Student: The target is a DUF1259 domain-containing protein from Bacillaceae: MSTCQKLADMIGGVVVQATPVCVIMRLRDIDATILGRRTRSPLALPFMLSFEDNGLNLGESVVRQKEINPLMSALRKRGITVTAVHNHWLFDKPRLMYMHWENVTLDPVEFTRVSFEAAKEASLF

The starting design is a 91-residue minibinder: MDPFDLSVNIMLRFNEYFDYWAVQFRDRGGRDYVYFQIAIDGEYYTVLIPAYDDDFRYYVYRFLSRVFDRHGISDFDYSDLDDDFFDDFYQ

This is the structural model for those sequences.
Amino acid sequence: MSTCQKLADMIGGVVVQATPVCVIMRLRDIDATILGRRTRSPLALPFMLSFEDNGLNLGESVVRQKEINPLMSALRKRGITVTAVHNHWLFDKPRLMYMHWENVTLDPVEFTRVSFEAAKEASLF
Amino acid sequence: MDPFDLSVNIMLRFNEYFDYWAVQFRDRGGRDYVYFQIAIDGEYYTVLIPAYDDDFRYYVYRFLSRVFDRHGISDFDYSDLDDDFFDDFYQ
Repeated sequence: MSTCQKLADMIGGVVVQATPVCVIMRLRDIDATILGRRTRSPLALPFMLSFEDNGLNLGESVVRQKEINPLMSALRKRGITVTAVHNHWLFDKPRLMYMHWENVTLDPVEFTRVSFEAAKEASLF
Repeated sequence: MDPFDLSVNIMLRFNEYFDYWAVQFRDRGGRDYVYFQIAIDGEYYTVLIPAYDDDFRYYVYRFLSRVFDRHGISDFDYSDLDDDFFDDFYQ
């Protein structure tokens, strides 16, 4: 089992890409529509982490409004920098927000663990 | 409260008025800024505010007041930016 697959297993997700950058993702189970159409797209509903060989770790997740503050707090108390919050879609139901975080100090196992712990603390899963 | 976190909470409080909003943390020339983007009814507004300026909250207030005045939204004042208000909900 690859190192990237082990990281994906930690979050109950899948490997989106193993090379040149490890990207793992778990789709959130939100009953959402965009332009009146139900979506299960990774563009709409991801909890996603990526790991560069140079030590750059990035995280992104779809979030509901009520999840923003708990997730932001849970990430920050674990030493993770939150860098952006925004929405993408004009005609979504419910409103889907997106949060981004970054790190260069944790190894991939640690970054995955703290990101998923923060997500669980905020009840994303 | 960190200026980024404060900005996110302000935008959340008024989320229903915006078709689109973004808050981003940005580095320009070695200074840290908070970037805001708002869309209402096809009109876009942006501002870049030095994150650690002593007047940060006042600049956010000025920006949002201008946006809200353009769209007839009158339920916003400076007290909506008080850290104590947000501390009760997010600590």

Where do they meet?

Tutor: The binder's first helix lies against the target's helical residues Gln65, Ile68, Asn69, Met72 and Arg76. Its first strand pairs with the target's backbone from Thr83 to Asn87, near target Arg95 and Met97. The structures and binding changes here are all computed, not measured.

Student: In the binder, loop residue Asp2 forms a salt bridge with target Arg76, and Tyr90, in the third helix, rests against target Asn69. Do D2M and Y90F together favour complex formation?

Tutor: They are predicted to disfavour it strongly, leaving no reliable binding arrangement. Losing the charge that pairs with the arginine may matter, but the replacements cannot be judged separately.

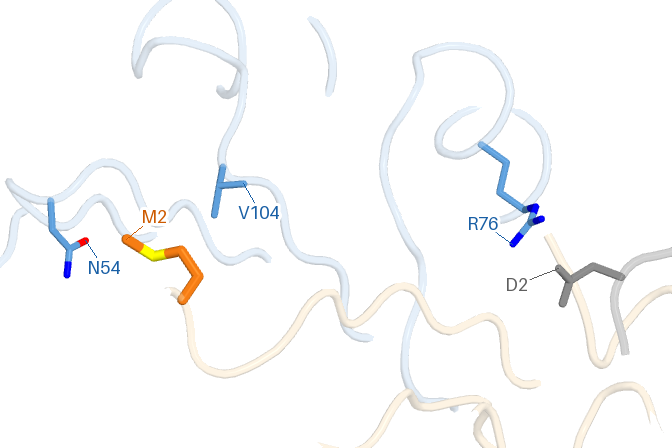
D2M overlaid on the earlier pose near target Asn54, Arg76 and Val104, with the old side chain gray, the new one orange and target residues blue. Throughout, dashed lines are the polar contacts of just the one model drawn; the text follows the consensus of the predictions, so the two can differ.

Student: Asn15, in the first helix, hydrogen-bonds to target Gln65 and Arg95, and the backbone of loop residue Phe18 bonds to that arginine too. Does N15Q with F18M improve binding?

Tutor: No, predicted binding declines. Gln15 keeps the bond to target Gln65 but not Arg95, which Met18 only grazes. Binder Tyr90 also leaves target Asn69. The looser hold on the arginine is a plausible cause.

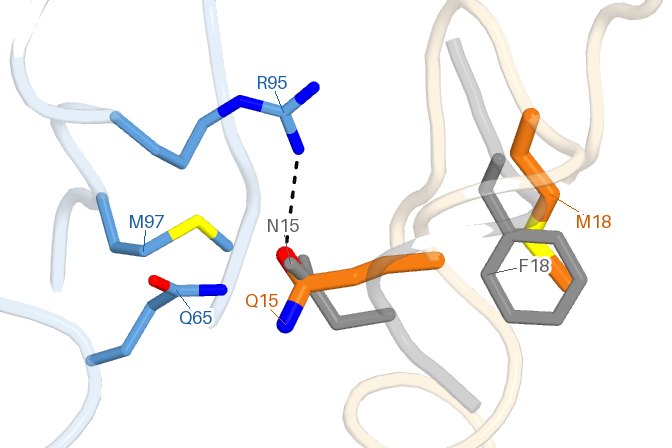
N15Q and F18M with target Gln65, Arg95 and Met97.

Student: Helix residue Leu12 touches target Gln65 and Ile68. Strand residue Trp21 covers target Val85 and Met97, and its backbone bonds to target Asn87. Does a variant with L12F and W21F retain less affinity?

Tutor: Yes, far less is predicted, and its placement is uncertain. Phenylalanine is bulkier than leucine and smaller than tryptophan, so crowding at one spot or a gap at the other could be responsible.

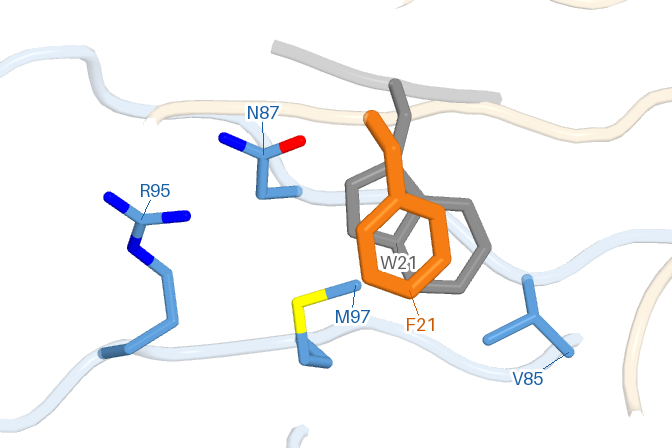
W21F with target Val85, Asn87, Arg95 and Met97.

Student: Does Y90R alone, replacing the tyrosine against target Asn69, hurt binding?

Tutor: No, predicted binding is essentially unchanged. Arg90 makes no lasting contact with the target, which suggests the tyrosine contributes little. The starting design remains the current lead.

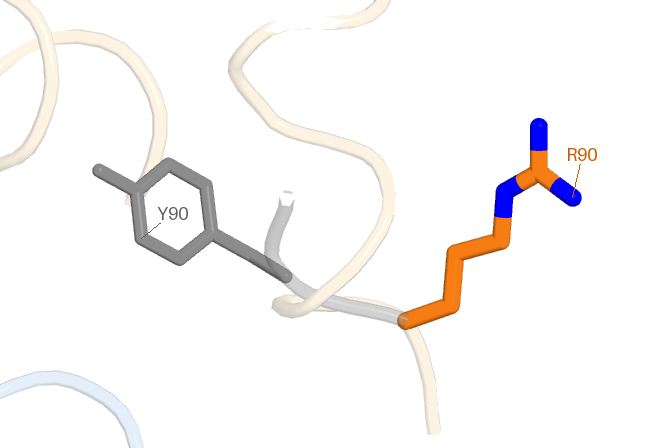
Y90R, with the old binder overlaid on the new pose and no target residue close enough to draw.

Student: On the strand, Asp19 has a backbone hydrogen bond to target Asn87, and Ala22 just brushes target Val85 and His86. What would you expect from D19F with A22M?

Tutor: Expect much weaker binding, with no dependable model of the complex. Trading a small charged residue for a hydrophobic ring might disturb the start of the strand, though the methionine could also be responsible.

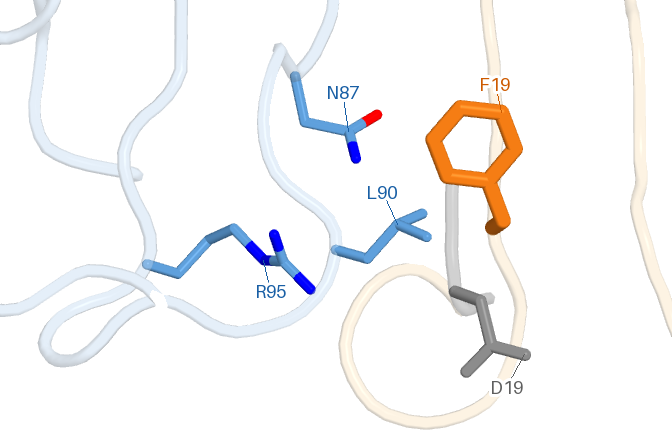
D19F with target Asn87, Leu90 and Arg95.

Student: What happens with L12Q and N15K? The leucine sits against target Gln65 and Ile68, and the asparagine bonds to target Gln65 and Arg95.

Tutor: Modelled binding gets weaker. Gln12 still touches target Ile68 and adds a hydrogen bond to target Asn69, but Lys15 merely leans on target Gln65. Binder positions 15 and 18 both lose their bonds to target Arg95, perhaps because lysine repels its positive charge.

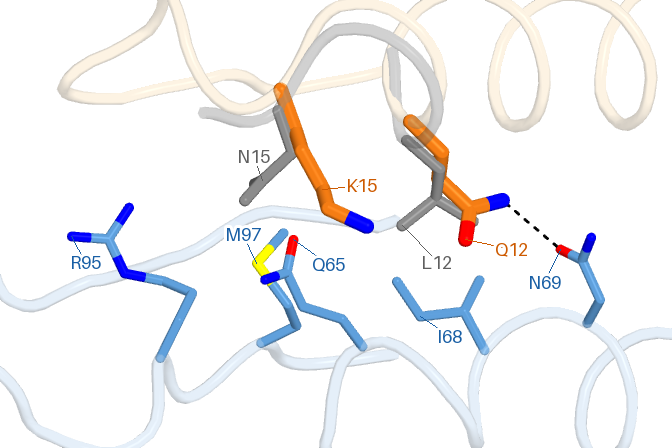
L12Q and N15K with target Gln65, Ile68, Asn69, Arg95 and Met97.

Student: Take that same Asn15, and Ala22, which skims target Val85 and His86. Do N15D and A22L favour the complex?

Tutor: They do in the prediction, and this variant becomes the current lead. Asp15 keeps the bond to target Gln65 and engages target Arg95 through a salt bridge and a backbone hydrogen bond. Binder Asp19 gains a backbone bond to that arginine, and Leu22 settles against target His86, although binder Asp5 loses some close contact with target Arg76. Charge pairing and fuller hydrophobic contact may both contribute.

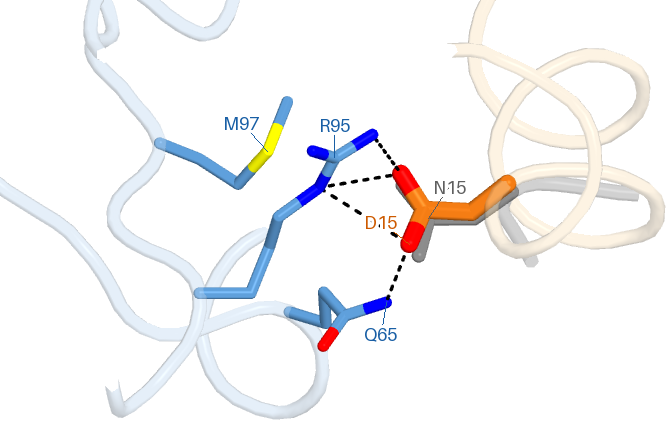
N15D with target Gln65, Arg95 and Met97.

Student: Helix residue Val8 nestles against target Met72 and Val85, and strand residue Tyr20 against target Asn87. Does V8Y with Y20F improve on the current lead?

Tutor: No, predicted binding falls sharply, and no trustworthy arrangement emerges. Y20F removes only a hydroxyl, so I suspect the large ring crowds the valine's space, though this pair cannot establish that.

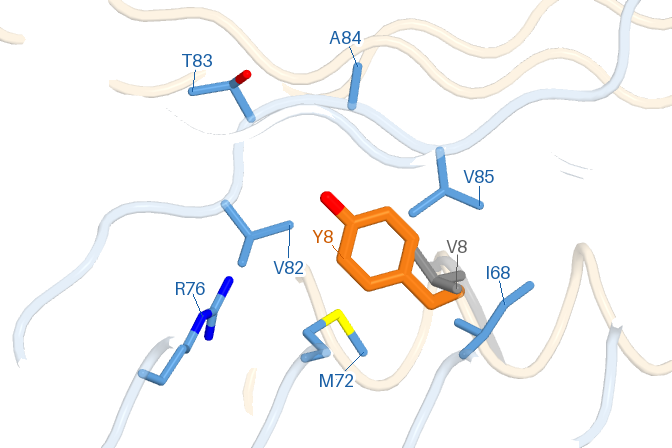
V8Y overlaid on the earlier pose near target Ile68, Met72 and Val85.

Student: Helix residue Asp5 touches target Met72 and forms a salt bridge with target Arg76. Val23 pairs backbone to backbone with target Val85. Does the D5Y and V23M variant retain less affinity?

Tutor: Yes, it is predicted to retain far less, with its position in doubt. Tyrosine cannot make the salt bridge, and methionine lacks valine's strand-favouring branched shape. Either could be costly.

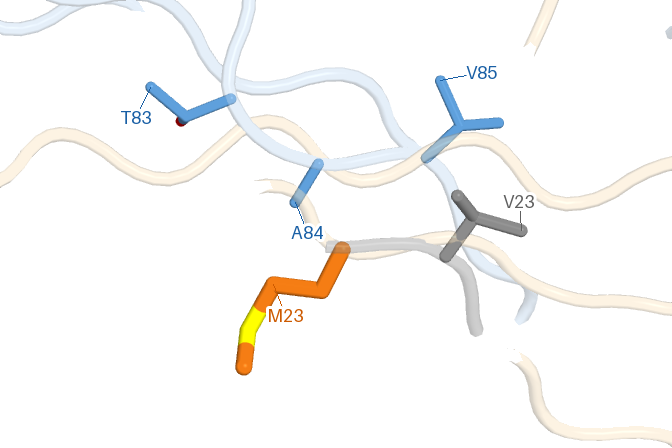
V23M overlaid on the earlier pose beside target Thr83, Ala84 and Val85.

Student: Does V23A alone hurt, given that the valine's bond to target Val85 uses only backbone?

Tutor: Yes, it badly hurts predicted binding, and the complex cannot be modelled with confidence. Alanine has the same backbone groups, so that contact does not explain the loss. Valine's side chain probably helps hold the strand in shape for pairing.

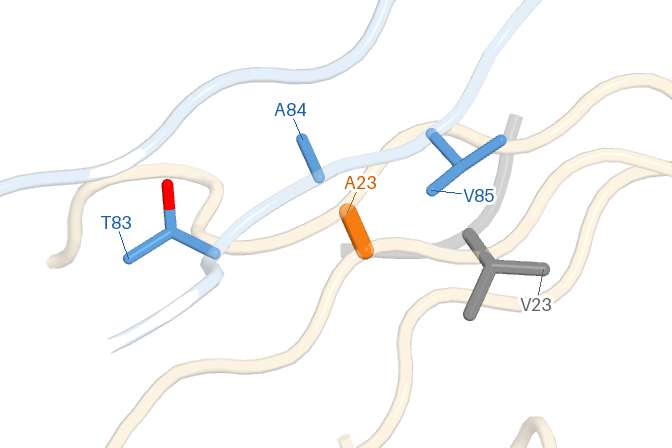
V23A overlaid on the earlier pose beside target Thr83, Ala84 and Val85.

Student: What would you expect from Y20K, replacing the ring that lies against target Asn87?

Tutor: Expect stronger binding, and this becomes the current lead. Lys20 keeps that contact and reaches target Leu90, while binder Asp15 sits closer against target Arg95. Lysine's flexible chain may follow this target loop better than a rigid ring, with no new salt bridge involved.

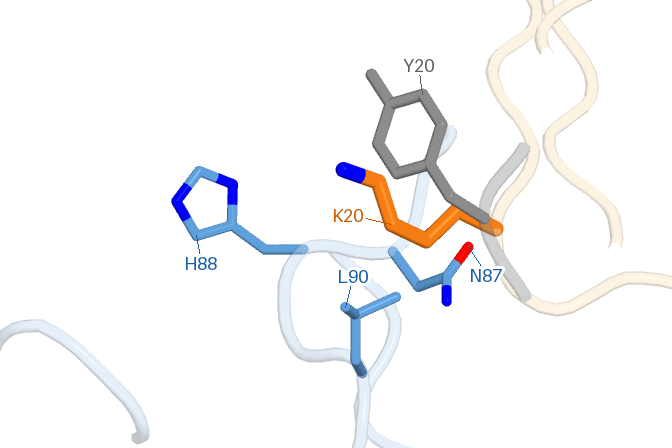
Y20K with target Asn87, His88 and Leu90.

Student: What happens with D5E and F18I? Asp5 contacts target Met72 and Arg76, and the backbone of Phe18 bonds to target Arg95.

Tutor: Predicted binding improves, and both replacements join the current lead. Glu5 and Ile18 keep the same contacts, salt bridge included, and binder Phe25 now rests on target Thr83. Glutamate's extra reach may let the helix sit more comfortably, but the contacts do not show which replacement helps.

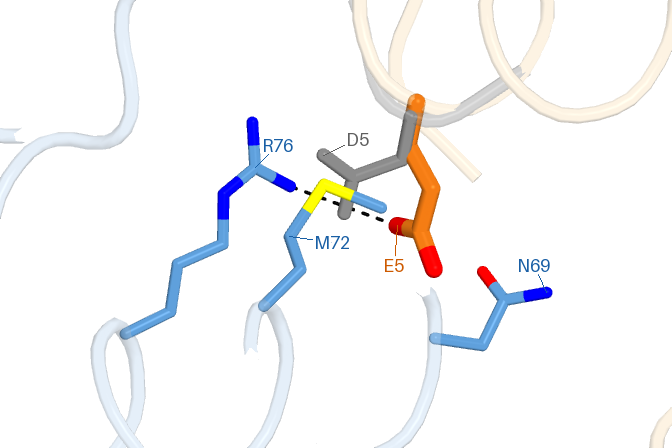
D5E with target Asn69, Met72 and Arg76.

Student: Phe4, in the first helix, fits among target Met72, Val82, Thr83 and Ala84. Does F4L favour complex formation?

Tutor: It is predicted to disfavour it. Leu4 reaches only target Val82, and binder Phe25 loses its side-chain contact with target Thr83. Leucine is hydrophobic too, but seems too small to span the space between the target's helix and strand.

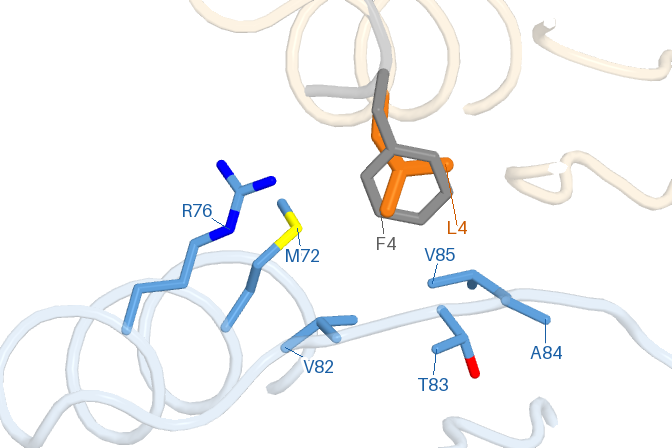
F4L with target Met72, Arg76, Val82, Thr83 and Ala84.

Student: Does F4Y with L12Y improve binding? That changes the same phenylalanine, plus the leucine against target Gln65 and Ile68.

Tutor: No, computed binding declines steeply. Tyr4 touches target Met72 and Arg76 but leaves the target strand, and Tyr12 keeps only target Gln65. Binder Val8 moves from target Val85 to Ile68, and binder Glu5 loses its salt bridge while meeting target Asn69. The added bulk seems to push the helix out of place.

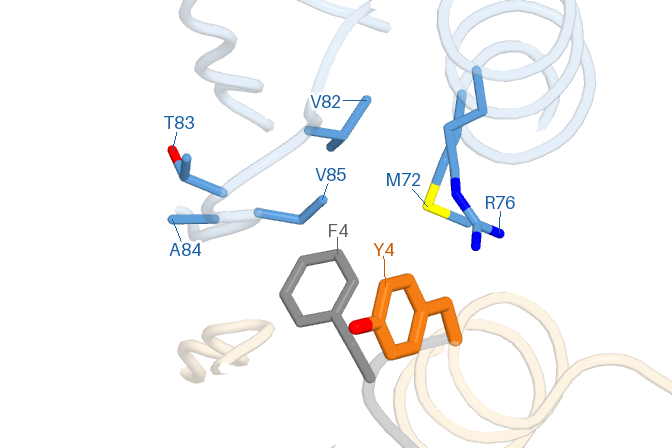
F4Y with target Met72, Arg76, Val82, Thr83 and Ala84.

Student: Consider Phe4 in that hydrophobic patch again, with Asp19, whose backbone bonds to target Asn87 and Arg95. Does F4I with D19R retain less affinity?

Tutor: Yes, less is predicted. Ile4 touches only target Arg76, and binder Phe25 picks up target Val82. Arg19 keeps its backbone bonds, lies against target Leu90 and Phe91, and hydrogen-bonds to that leucine's backbone. These gains apparently fail to offset the missing ring, in line with F4L, although the arginine's own effect is unknown.

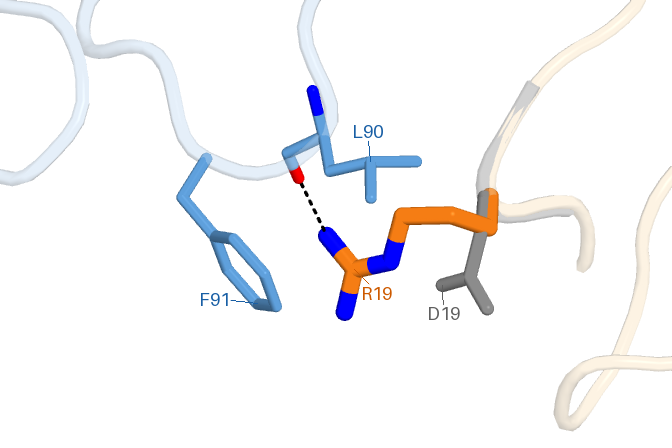
D19R with target Leu90 and Phe91.

Student: Glu5 touches target Met72 and pairs with target Arg76, while Asn9, a helical turn along, hydrogen-bonds to target Asn69. Do E5D and N9D hurt?

Tutor: Yes, they hurt predicted binding greatly. The salt bridge and hydrogen bond both survive, and Asp5 loses target Met72, which hardly explains so large a drop. Earlier leads tolerate Asp5, so the extra charge at position 9, or the combination, may be unfavourable.

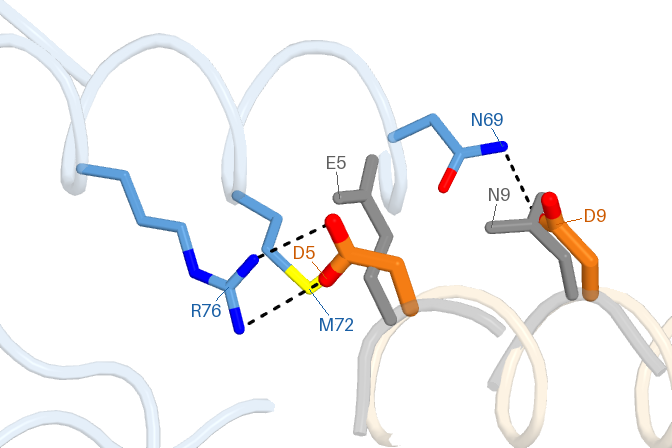
E5D and N9D with target Asn69, Met72 and Arg76.

Student: In the current lead, Lys20 lies along target Asn87, His88 and Leu90, and binder Tyr90 has no persistent target contact. What would you expect from K20Q with Y90F?

Tutor: Expect roughly unchanged binding, so the current lead stays. Gln20 touches target His88 and hydrogen-bonds to its backbone, while Phe90 makes no lasting contact. Position 20 seems to accept a flexible polar chain without needing a positive charge.

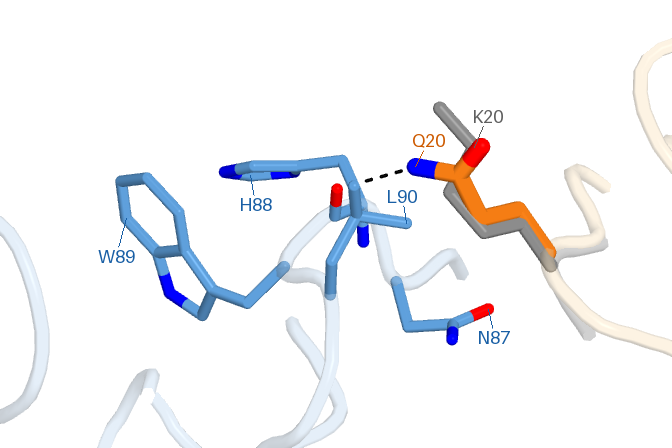
K20Q with target Asn87, His88, Trp89 and Leu90.

Student: What happens if that lysine along the target loop is replaced through K20V?

Tutor: Predicted binding gets much weaker, with no reliable placement. Valine is short and branches beside the backbone, so it probably cannot reach along the loop as lysine, glutamine and even tyrosine can.

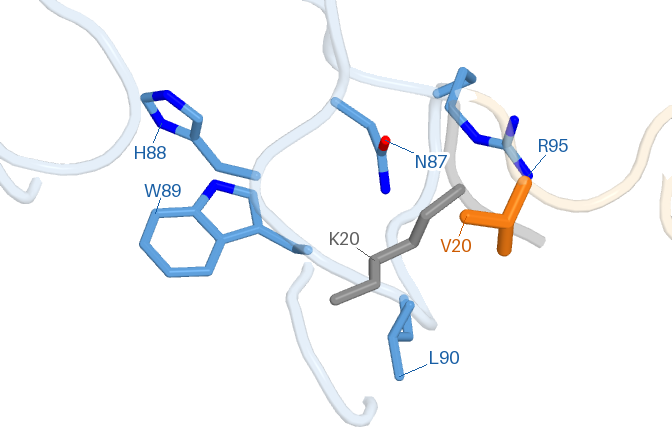
K20V with target Asn87, His88, Trp89, Leu90 and Arg95.

Student: Which design comes out best?

Tutor: The one carrying D5E, N15D, F18I, Y20K and A22L: MDPFELSVNIMLRFDEYIDKWLVQFRDRGGRDYVYFQIAIDGEYYTVLIPAYDDDFRYYVYRFLSRVFDRHGISDFDYSDLDDDFFDDFYQ

It is predicted to bind far better than the start, with a confidently modelled interface.

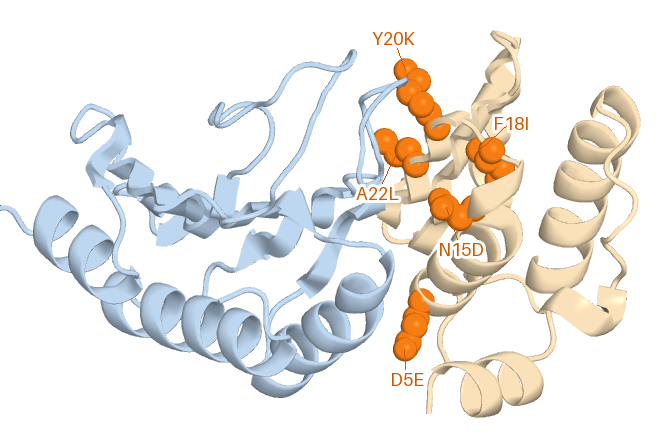
The final complex, with the target pale blue, the binder pale orange and side chains that differ from the start as orange spheres.

Student: So what does this target want from a binder?

Tutor: The predictions favour a close hydrophobic fit flanked by acidic side chains. Binder Phe4 fills the patch around target Met72 and Val82, as the single replacement F4L indicates. Val8, Leu12 and Trp21 also look worth keeping, though their replacements all come in pairs. Binder Asp2 and Glu5 face target Arg76, Asp15 faces target Arg95, and neutral Asn9 bonds to target Asn69.

On the binder's strand, they favour Val23 to support backbone pairing, a long flexible polar residue at position 20, and possibly Leu22 against target His86. Binder position 90 appears to matter little.

They argue against shrinking Phe4 or Val23, putting valine at position 20 and, less certainly, placing large rings at positions 8 and 12 or a positive charge at position 15.